# Designing a nanobody against a LytTR family protein

The site on this bacterial LytTR family DNA-binding domain-containing protein poses a problem of mixed chemistry. Its strands display a tryptophan and several aliphatic side chains among lysines and acidic residues, so a binder must cover nonpolar surface while accommodating the charges around it.

Target sequence: MDIQLICDESIRESIEKKLINKGFIINDKAAFVFYEKNYSEKKYIFAKDNDYNFSMLKFEDIIYFESDDKKTYVITEDTKLEVKEKLYELEKQLLLKNFFRINKSHIVNILKIHKIIPWIDSKLILEMDNGDKLSVTRTYNDNFKKRIGL

Starting nanobody (VHH): QVQLVESGGGSVQAGGSLRLSCVASGDTSSILEMGWFRQAPGKEREGVAALDIGSGRTYYADSVKGRFTVSLDNAKNTVYLQMNSLKPEDTALYYCAARSRTRSRRGYSNLQLYWGQGTQVTVSA

Backbone model:
């Protein structure tokens, strides 16, 4: 049985060995997830304010994350700041929160979606609370609809 | 800004053909995708066909596959919808639509959607 494992890095190797010995296959794209209880309970992230400083951003204030030119940015109503995490790392940290990856470049805060605009070939365009429009691409569309109850 | 102007709508008997045109003007280099929606009276608007400008990849609704063809003339910034073997259920108002890249107020990438006024297609039994 294929499973995705999400846990603290300090215990990952030990848990992987136990699961593999029981016949599981670790696959980051598996339909079922083993999630460590209390993994990533933080309600904030640090973002680079400048070369020397970091800002703490509450998840409730984040509109979306964007990957551009190998850097990852967090977008709020007022700011665009760089974060250290890659989108795939954020996706794991935010799995049980109100965030969802909608394409290769974007993770959105579901609670900051203002409008959903049906587009050609069953694509969806999301207008976020700050007016930005982002595309839910074909690969992500079915899972997005399931996630939000469309 | 992008402006879209459709033409080529009209009335035709079932089994006939029509060709719709959509001329794009303004900031046409920002356009990522062009395509067609349609809306019949009392029904929800549906996507019909689309063309990705960069890759040339096309998409068609199942109801029109094999009968409709979308194509692009880059020199004229014009997308076409060739509609063959028309059926009465194809009767609708047809809209050209475009999806463009643009910048948000904060200077990072964003999307903008544009719509034409629509052109009527009527197919008689």
């Amino acid at each position: 049985m294929d499973i995705q494992l999400i846990c603290d890095e300090s215990i990952r190797e030990s848990i992987e060995k136990k699961l593999i010995n029981k016949g599981f296959i670790i696959n980051d794209k598996a339909a079922f997830v083993f999630y460590e209880k209390n993994y990533s309970e933080k309600k904030y992230i640090f973002a680079k304010d400048n070369d020397y400083n970091f800002s703490m951003l509450k998840f409730e204030d984040i509109i979306y994350f964007e990957s551009d030119d190998k850097k990852t940015y967090v977008i709020t109503e007022d700011t665009k700041l760089e974060v250290k995490e890659k989108l795939y790392e954020l996706e794991k940290q935010l799995l049980l929160k109100n965030f969802f990856r909608i394409n290769k470049s974007h993770i959105v805060n579901i609670l900051k979606i203002h409008k959903i605009i049906p587009w050609i070939d069953s694509k969806l365009i999301l207008e976020m609370d700050n007016g930005d429009k982002l595309s839910v691409t074909r690969t992500y569309n079915d899972n997005f609809k399931k996630r939000i109850g469309l | 800004q992008v402006q879209l102007v459709e033409s080529g709508g009209g009335s035709v008997q079932a089994g006939g053909s029509l060709r719709l045109s959509c001329v794009a003007s303004g900031d046409t280099s920002s356009i990522l995708e062009m395509g067609w929606f349609r809306q019949a009276p009392g029904k929800e608007r549906e996507g019909v066909a689309a063309l990705d400008i960069g890759s040339g990849r096309t998409y068609y609704a199942d109801s029109v596959k094999g009968r409709f063809t979308v194509s692009l003339d880059n020199a004229k910034n014009t997308v076409y919808l060739q509609m063959n073997s028309l059926k009465p259920e194809d009767t609708a108002l047809y809209y050209c639509a475009a999806r463009s890249r643009t910048r948000s107020r904060r200077g990072y990438s964003n999307l903008q959607l544009y719509w034409g006024q629509g052109t009527q297609v009527t197919v008689s039994a």

All structures and binding outcomes here are computed, not measured. Residues are numbered sequentially along each chain, without an antibody numbering scheme. Every replacement is in the binder, whose variable loops are CDR1, CDR2 and CDR3. Each trial starts from, and is compared with, the best design so far, called the baseline.

Trial 1. The replacement is Leu113 to Ile, in CDR3, where the leucine nestles among target Ile117, Trp119, Ile125 and Lys133. The variant scores below the baseline and is dropped. It has no reliably predicted placement, but branching nearer the backbone probably fits this patch less well.

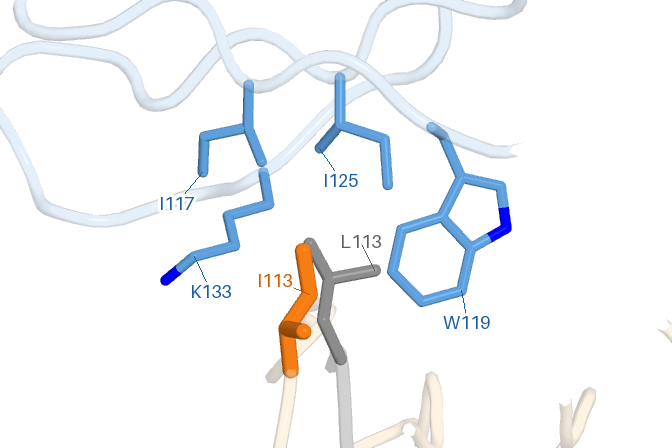
Leu113 to Ile, with the old side chain gray, the new one orange, and target Ile117, Trp119, Ile125 and Lys133 blue. The close-ups each come from a single predicted structure, whose polar contacts are dashed; the discussion ignores those that don't recur across predictions.

Trial 2. Leu113 to Gln puts an amide against the same patch. This is a far poorer predicted binder, and leucine stays. No dependable complex emerges, plausibly because a polar group is costly to bury on this largely nonpolar surface.

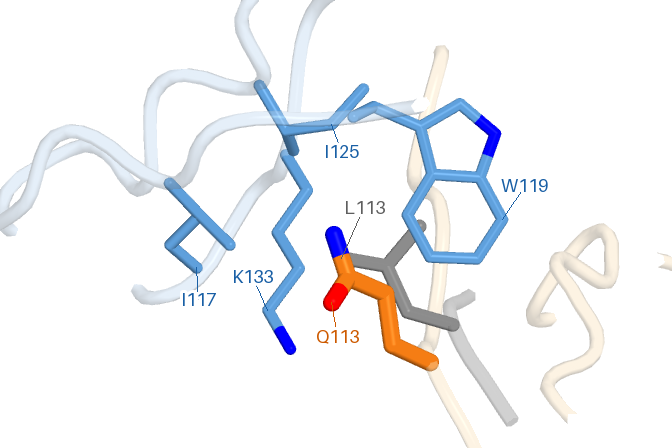
Leu113 to Gln beside target Ile117, Trp119, Ile125 and Lys133.

Trial 3. Glu33 to Pro and Gly35 to Leu in CDR1 accompany Leu111 to Ile in CDR3. Glu33 hydrogen-bonds to target Trp119 and forms a salt bridge with Lys123, while Gly35 grazes target Ile120. Leu111 lies along target Lys133, Leu134 and Ser135, pairing backbones with Lys133. The variant scores far below the baseline and is discarded. Its placement is uncertain; lost polar bonds or crowding could be responsible.

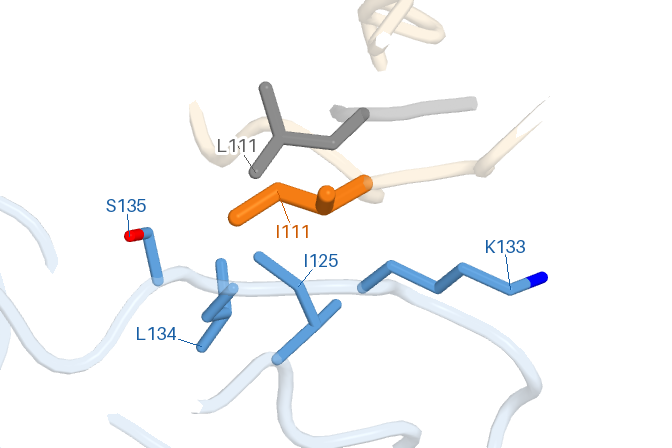
Leu111 to Ile, overlaid on the earlier design's pose, near target Lys133, Leu134 and Ser135.

Trial 4. Arg106 to Ser shortens a CDR3 residue that rests on target Glu77 and Asp78 and hydrogen-bonds to the Glu77 backbone. Predicted binding is about the same, so the baseline stands. Serine only brushes target Lys80, and binder Leu111 loses touch with target Ser135. The arginine apparently offers little net benefit, despite its acidic neighbours.

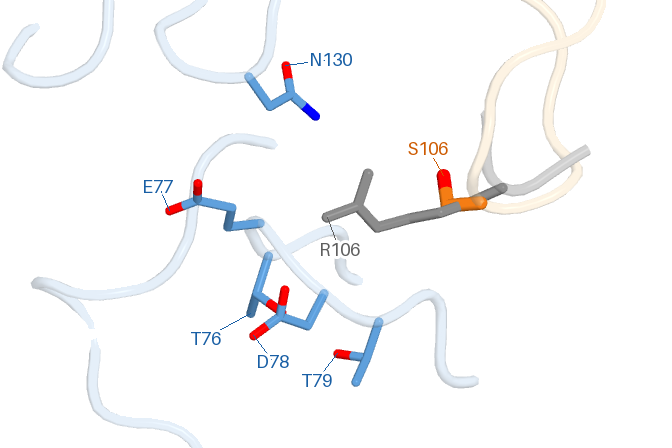
Arg106 to Ser beside target Glu77, Asp78 and Thr79.

Trial 5. Glu33 to Trp exchanges the partner of target Trp119 and Lys123 for a large aromatic residue. By the model, the variant is much less likely to bind, and it is set aside. Its contacts cannot be assigned with confidence. The ring may be too bulky, and it cannot accept hydrogen bonds as a carboxylate does.

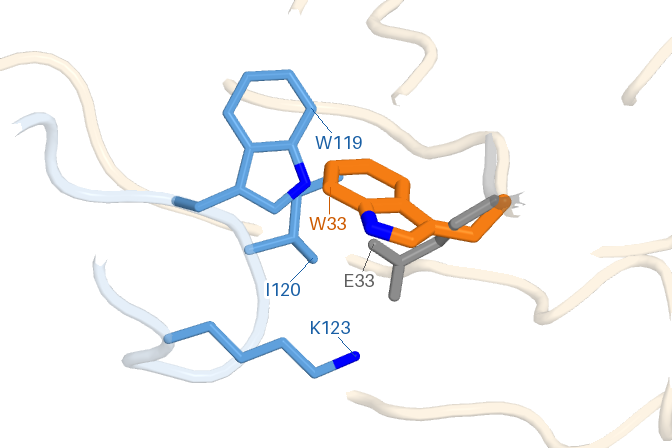
Glu33 to Trp, overlaid on the earlier design's pose, near target Trp119, Ile120 and Lys123.

Trial 6. Arg106 to Ser, Asn110 to Glu and Leu111 to Gln alter CDR3 together. Arg106 meets target Glu77 and Asp78, Asn110 touches target Asp132 and bonds to the Lys133 backbone, and Leu111 follows that strand. The variant scores about level with the baseline, which stays. Ser106 skims target Asp68, Glu110 sits against the like-charged target Asp132, and Gln111 hydrogen-bonds to target Ser135 and the Lys133 backbone. New bonding may offset the repulsion.

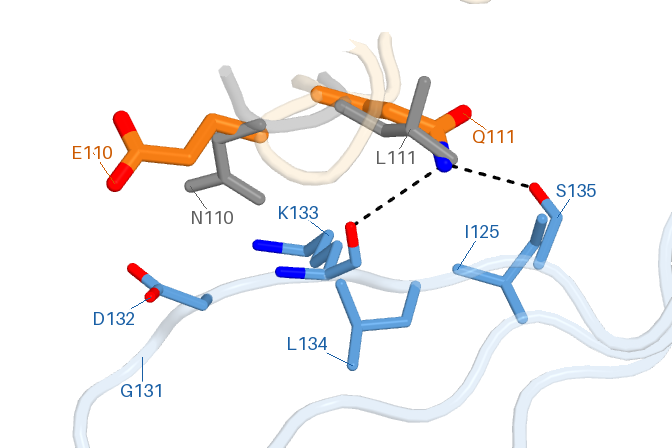
Leu111 to Gln and Asn110 to Glu along target Asp132, Lys133 and Ser135.

Trial 7. Gly35 to Leu is combined with Ala97 to Ile and Arg105 to Ala in CDR3. Ala97 lies against target Trp119, while Gly35 and Arg105 just reach target Ile120 and Glu77, respectively. The result is a much poorer predicted binder and is not kept. It finds no convincing placement. Larger residues at 35 and 97 may crowd the target, though neither is tested alone.

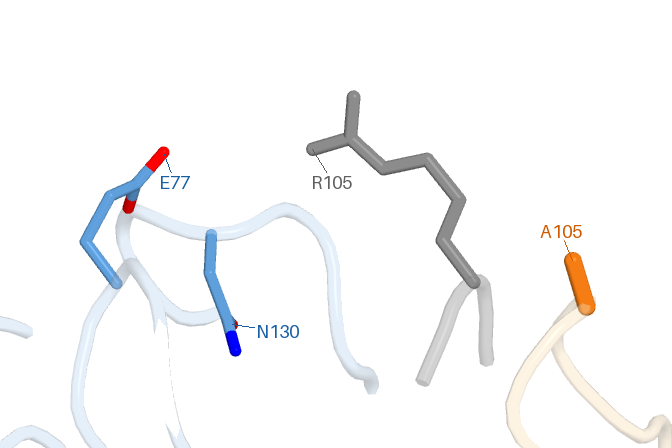
Arg105 to Ala, overlaid on the earlier design's pose, near target Glu77 and Asn130.

Trial 8. The CDR3 replacements are Ser104 to Asn, Arg106 to Tyr and Asn110 to Ile. Ser104 lightly contacts target Asp132, Arg106 meets target Glu77 and Asp78, and Asn110 meets target Asp132 and Lys133. The prediction hardly moves, leaving the baseline in place. Asn104 still grazes Asp132, Ile110 leans on it, and Tyr106 rests on Asp78 and bonds to its backbone. Binder Glu33 loses its salt bridge to target Lys123, so gains and losses may cancel.

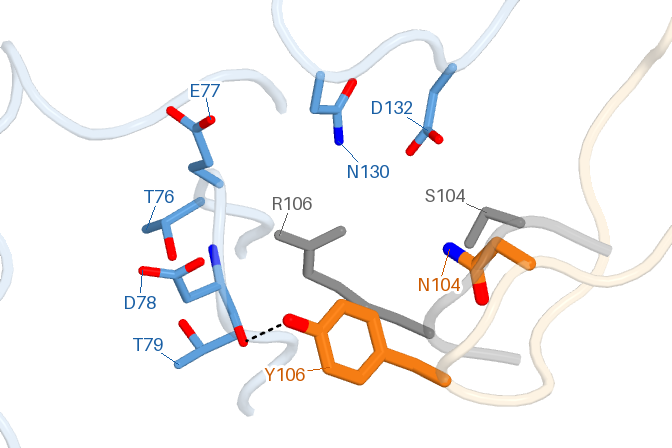
Arg106 to Tyr and Ser104 to Asn near target Glu77, Asp78 and Asp132.

Trial 9. Tyr59 to Phe removes the hydroxyl from a CDR2 ring lying against target Asp121. The two designs score about alike, and tyrosine remains. Phenylalanine contacts target Ile120 as well as Asp121, suggesting that the hydroxyl is dispensable.

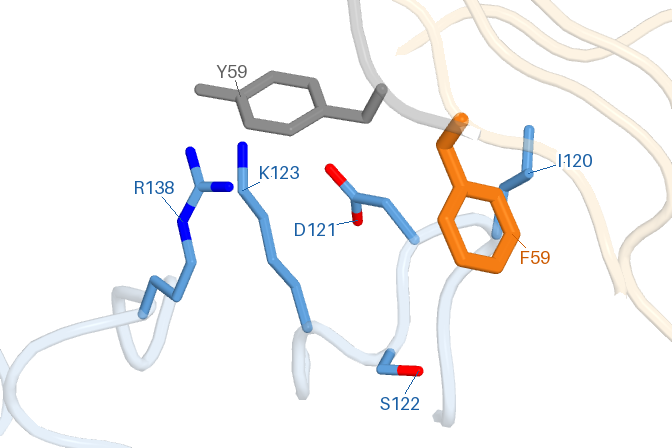
Tyr59 to Phe beside target Ile120 and Asp121.

Trial 10. Arg106 to Leu places an aliphatic residue where arginine meets target Glu77 and Asp78. The modelled interface improves greatly, and this becomes the baseline. Leucine lies across target Asp78, Thr79 and Lys80, with its backbone hydrogen-bonded to Lys80. Binder Arg105 gains a salt bridge to target Asp78, although binder Glu33 loses its bridge to target Lys123 and nears the like-charged Asp121. Leucine probably fits the carbon-rich parts of these polar residues better than arginine, serine or tyrosine does.

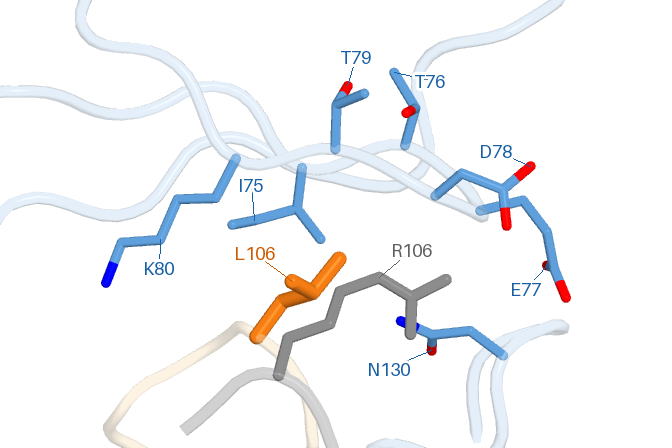
Arg106 to Leu beside target Glu77, Asp78, Thr79 and Lys80.

Trial 11. Tyr108 to Ala trims a CDR3 residue that now touches target Asp68 and bonds through its backbone to target Glu66. The variant scores above the baseline and replaces it. Alanine makes only glancing contact with target Tyr64, Glu66, Ile75 and Lys80. The backbone bond to Lys80 passes from binder Leu106 to Gly107, and binder Ser104 loses a hydrogen bond to target Asp132. These contacts do not readily explain the gain; a small residue may let the loop settle.

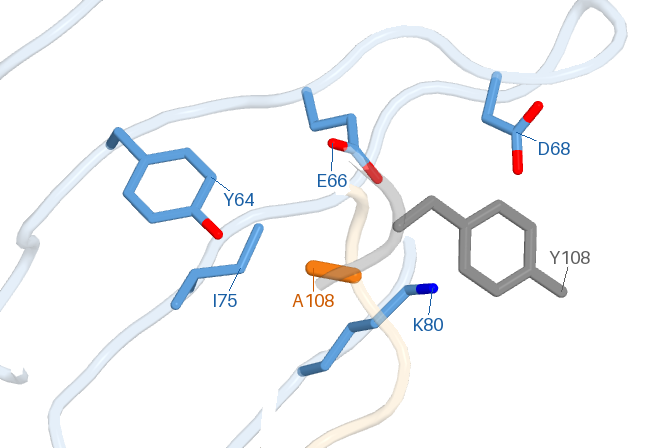
Tyr108 to Ala among target Tyr64, Glu66, Asp68, Ile75 and Lys80.

Trial 12. Glu33 to Ser, Ala97 to Phe and Ser104 to Ala come together. Glu33 hydrogen-bonds to target Trp119, Ala97 sits against that ring, and Ser104 skims target Asp132. Binding becomes far less likely, by the model, and the baseline is retained. No trustworthy arrangement is predicted, but a lost bond and added bulk at Trp119 are both plausible causes.

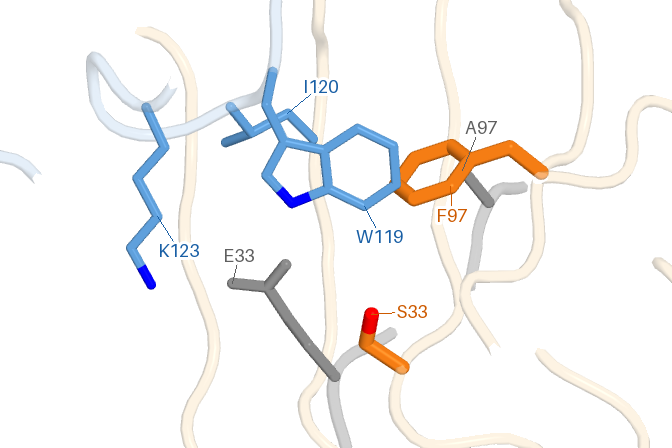
Ala97 to Phe and Glu33 to Ser near target Trp119, Ile120 and Lys123.

Trial 13. Ser104 to Asn and Asn110 to Ile return, now with Ser109 to Arg in CDR3. Ser104 grazes target Asp132, Ser109 hydrogen-bonds to target Glu66, and Asn110 contacts target Asp132 and the Lys133 backbone. This is a better predicted binder, and all three replacements carry forward. Arg109 keeps a backbone bond to Glu66, forms salt bridges with target Glu66 and Asp68, and bonds to the target Ser67 backbone. Asn104 hydrogen-bonds to Asp132, with Ile110 alongside. Charge pairing is a likely contributor, though Arg109 is not tested alone.

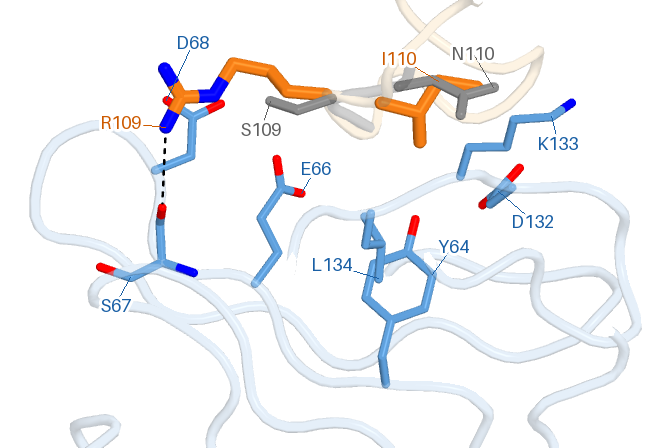
Ser109 to Arg and Asn110 to Ile near target Glu66, Ser67, Asp68 and Asp132.

Trial 14. Arg57 to Tyr, in CDR2, removes a positive charge close to target Arg138. Predicted binding is essentially unchanged, and the replacement is not adopted. Tyrosine scarcely reaches Arg138, and the repulsion it relieves is presumably weak.

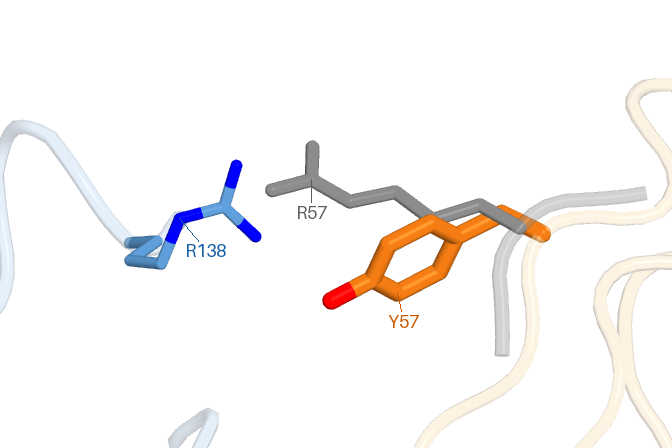
Arg57 to Tyr beside target Arg138.

Trial 15. CDR3 receives Arg99 to Glu, Arg101 to Ser and Leu111 to Val. Arg99 rests on target Trp119 near the like-charged Lys123, Arg101 has no persistent contact, and Leu111 runs along target Lys133 to Ser135. The modelled interface improves, giving a new baseline. Glu99 still touches Trp119 and now forms a salt bridge with Lys123. Val111 keeps the backbone pairing and trades target Ser135 for Ile125. Binder Glu33 gains salt bridges to target Lys123 and Arg138, and binder Tyr59 shifts from target Ile120 to Arg138. The charge reversal plausibly helps, but its share cannot be separated.

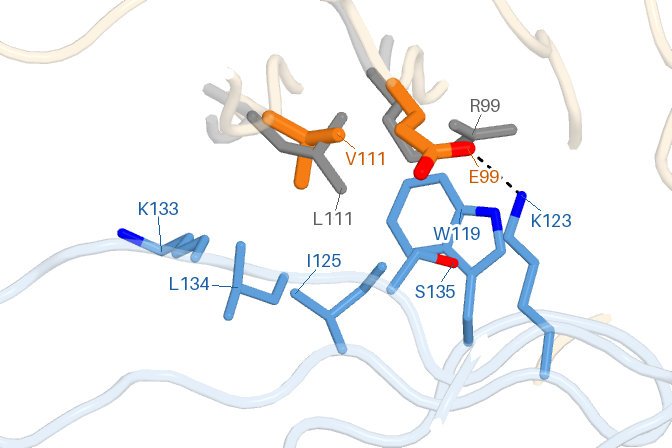
Leu111 to Val and Arg99 to Glu near target Trp119, Lys123, Ile125 and Lys133.

Trial 16. Ala98 to Met, Asn104 to Phe and Ala108 to Phe enlarge side chains in CDR3. Ala98 brushes target Trp119, Asn104 bonds to target Asp132, and Ala108 now fits against target Tyr64 and Ile75. The modelled interface deteriorates sharply, and the baseline holds. Met98 adds no contact, Phe104 loses Asp132, and Phe108 lies on target Asp68, Tyr73 and Lys80. Binder Leu106 no longer packs against Lys80 and takes back the backbone bond from Gly107. The lost Asp132 bond and a displaced loop may both contribute.

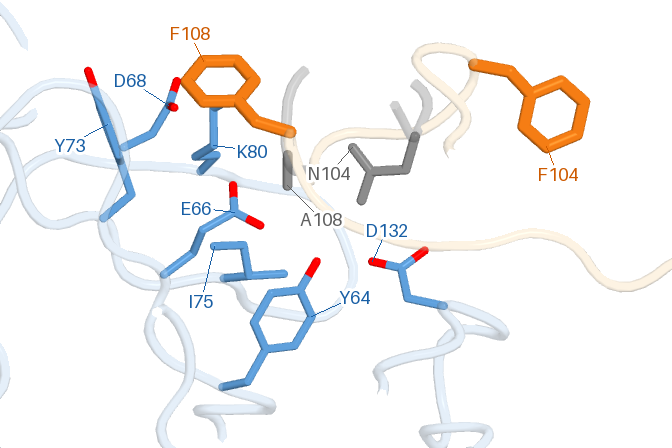
Ala108 to Phe and Asn104 to Phe near target Asp68, Tyr73, Lys80 and Asp132.

The best design overall comes from trial 15. It carries Arg99 to Glu, Arg101 to Ser, Ser104 to Asn, Arg106 to Leu, Tyr108 to Ala, Ser109 to Arg, Asn110 to Ile and Leu111 to Val. It is a far better predicted binder than the start, with a confidently modelled interface.

Final sequence: QVQLVESGGGSVQAGGSLRLSCVASGDTSSILEMGWFRQAPGKEREGVAALDIGSGRTYYADSVKGRFTVSLDNAKNTVYLQMNSLKPEDTALYYCAAESSTRNRLGARIVQLYWGQGTQVTVSA

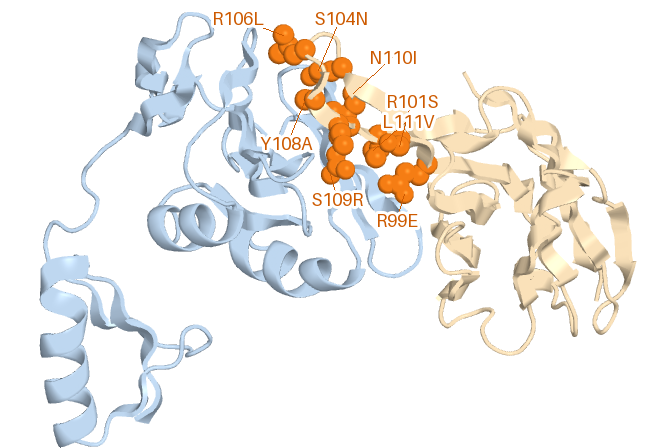
The final complex, with the target pale blue, the binder pale orange and side chains that differ from the start as orange spheres.

The predictions favor a close-fitting, mostly nonpolar cover for target Trp119, Ile120 and their neighbours, supplied by binder Phe37, Ala50, Ala97, Leu113 and Trp115. Beside it, Val111 pairs backbones with target Lys133. At binder position 106 they favor leucine across target Asp78 to Lys80, and at 108 a small side chain.

Around these contacts, the favored designs match charge locally. Binder Glu33 and Glu99 face target Lys123, binder Arg109 and Arg105 face target Asp68 and Asp78, and binder Asn104 offers a hydrogen bond to target Asp132.

The predictions argue against isoleucine or glutamine at binder position 113, against giving up Glu33, and against an aromatic ring at 108. Bulk at 35 and 97 also appears best avoided, although that evidence comes only from combined replacements.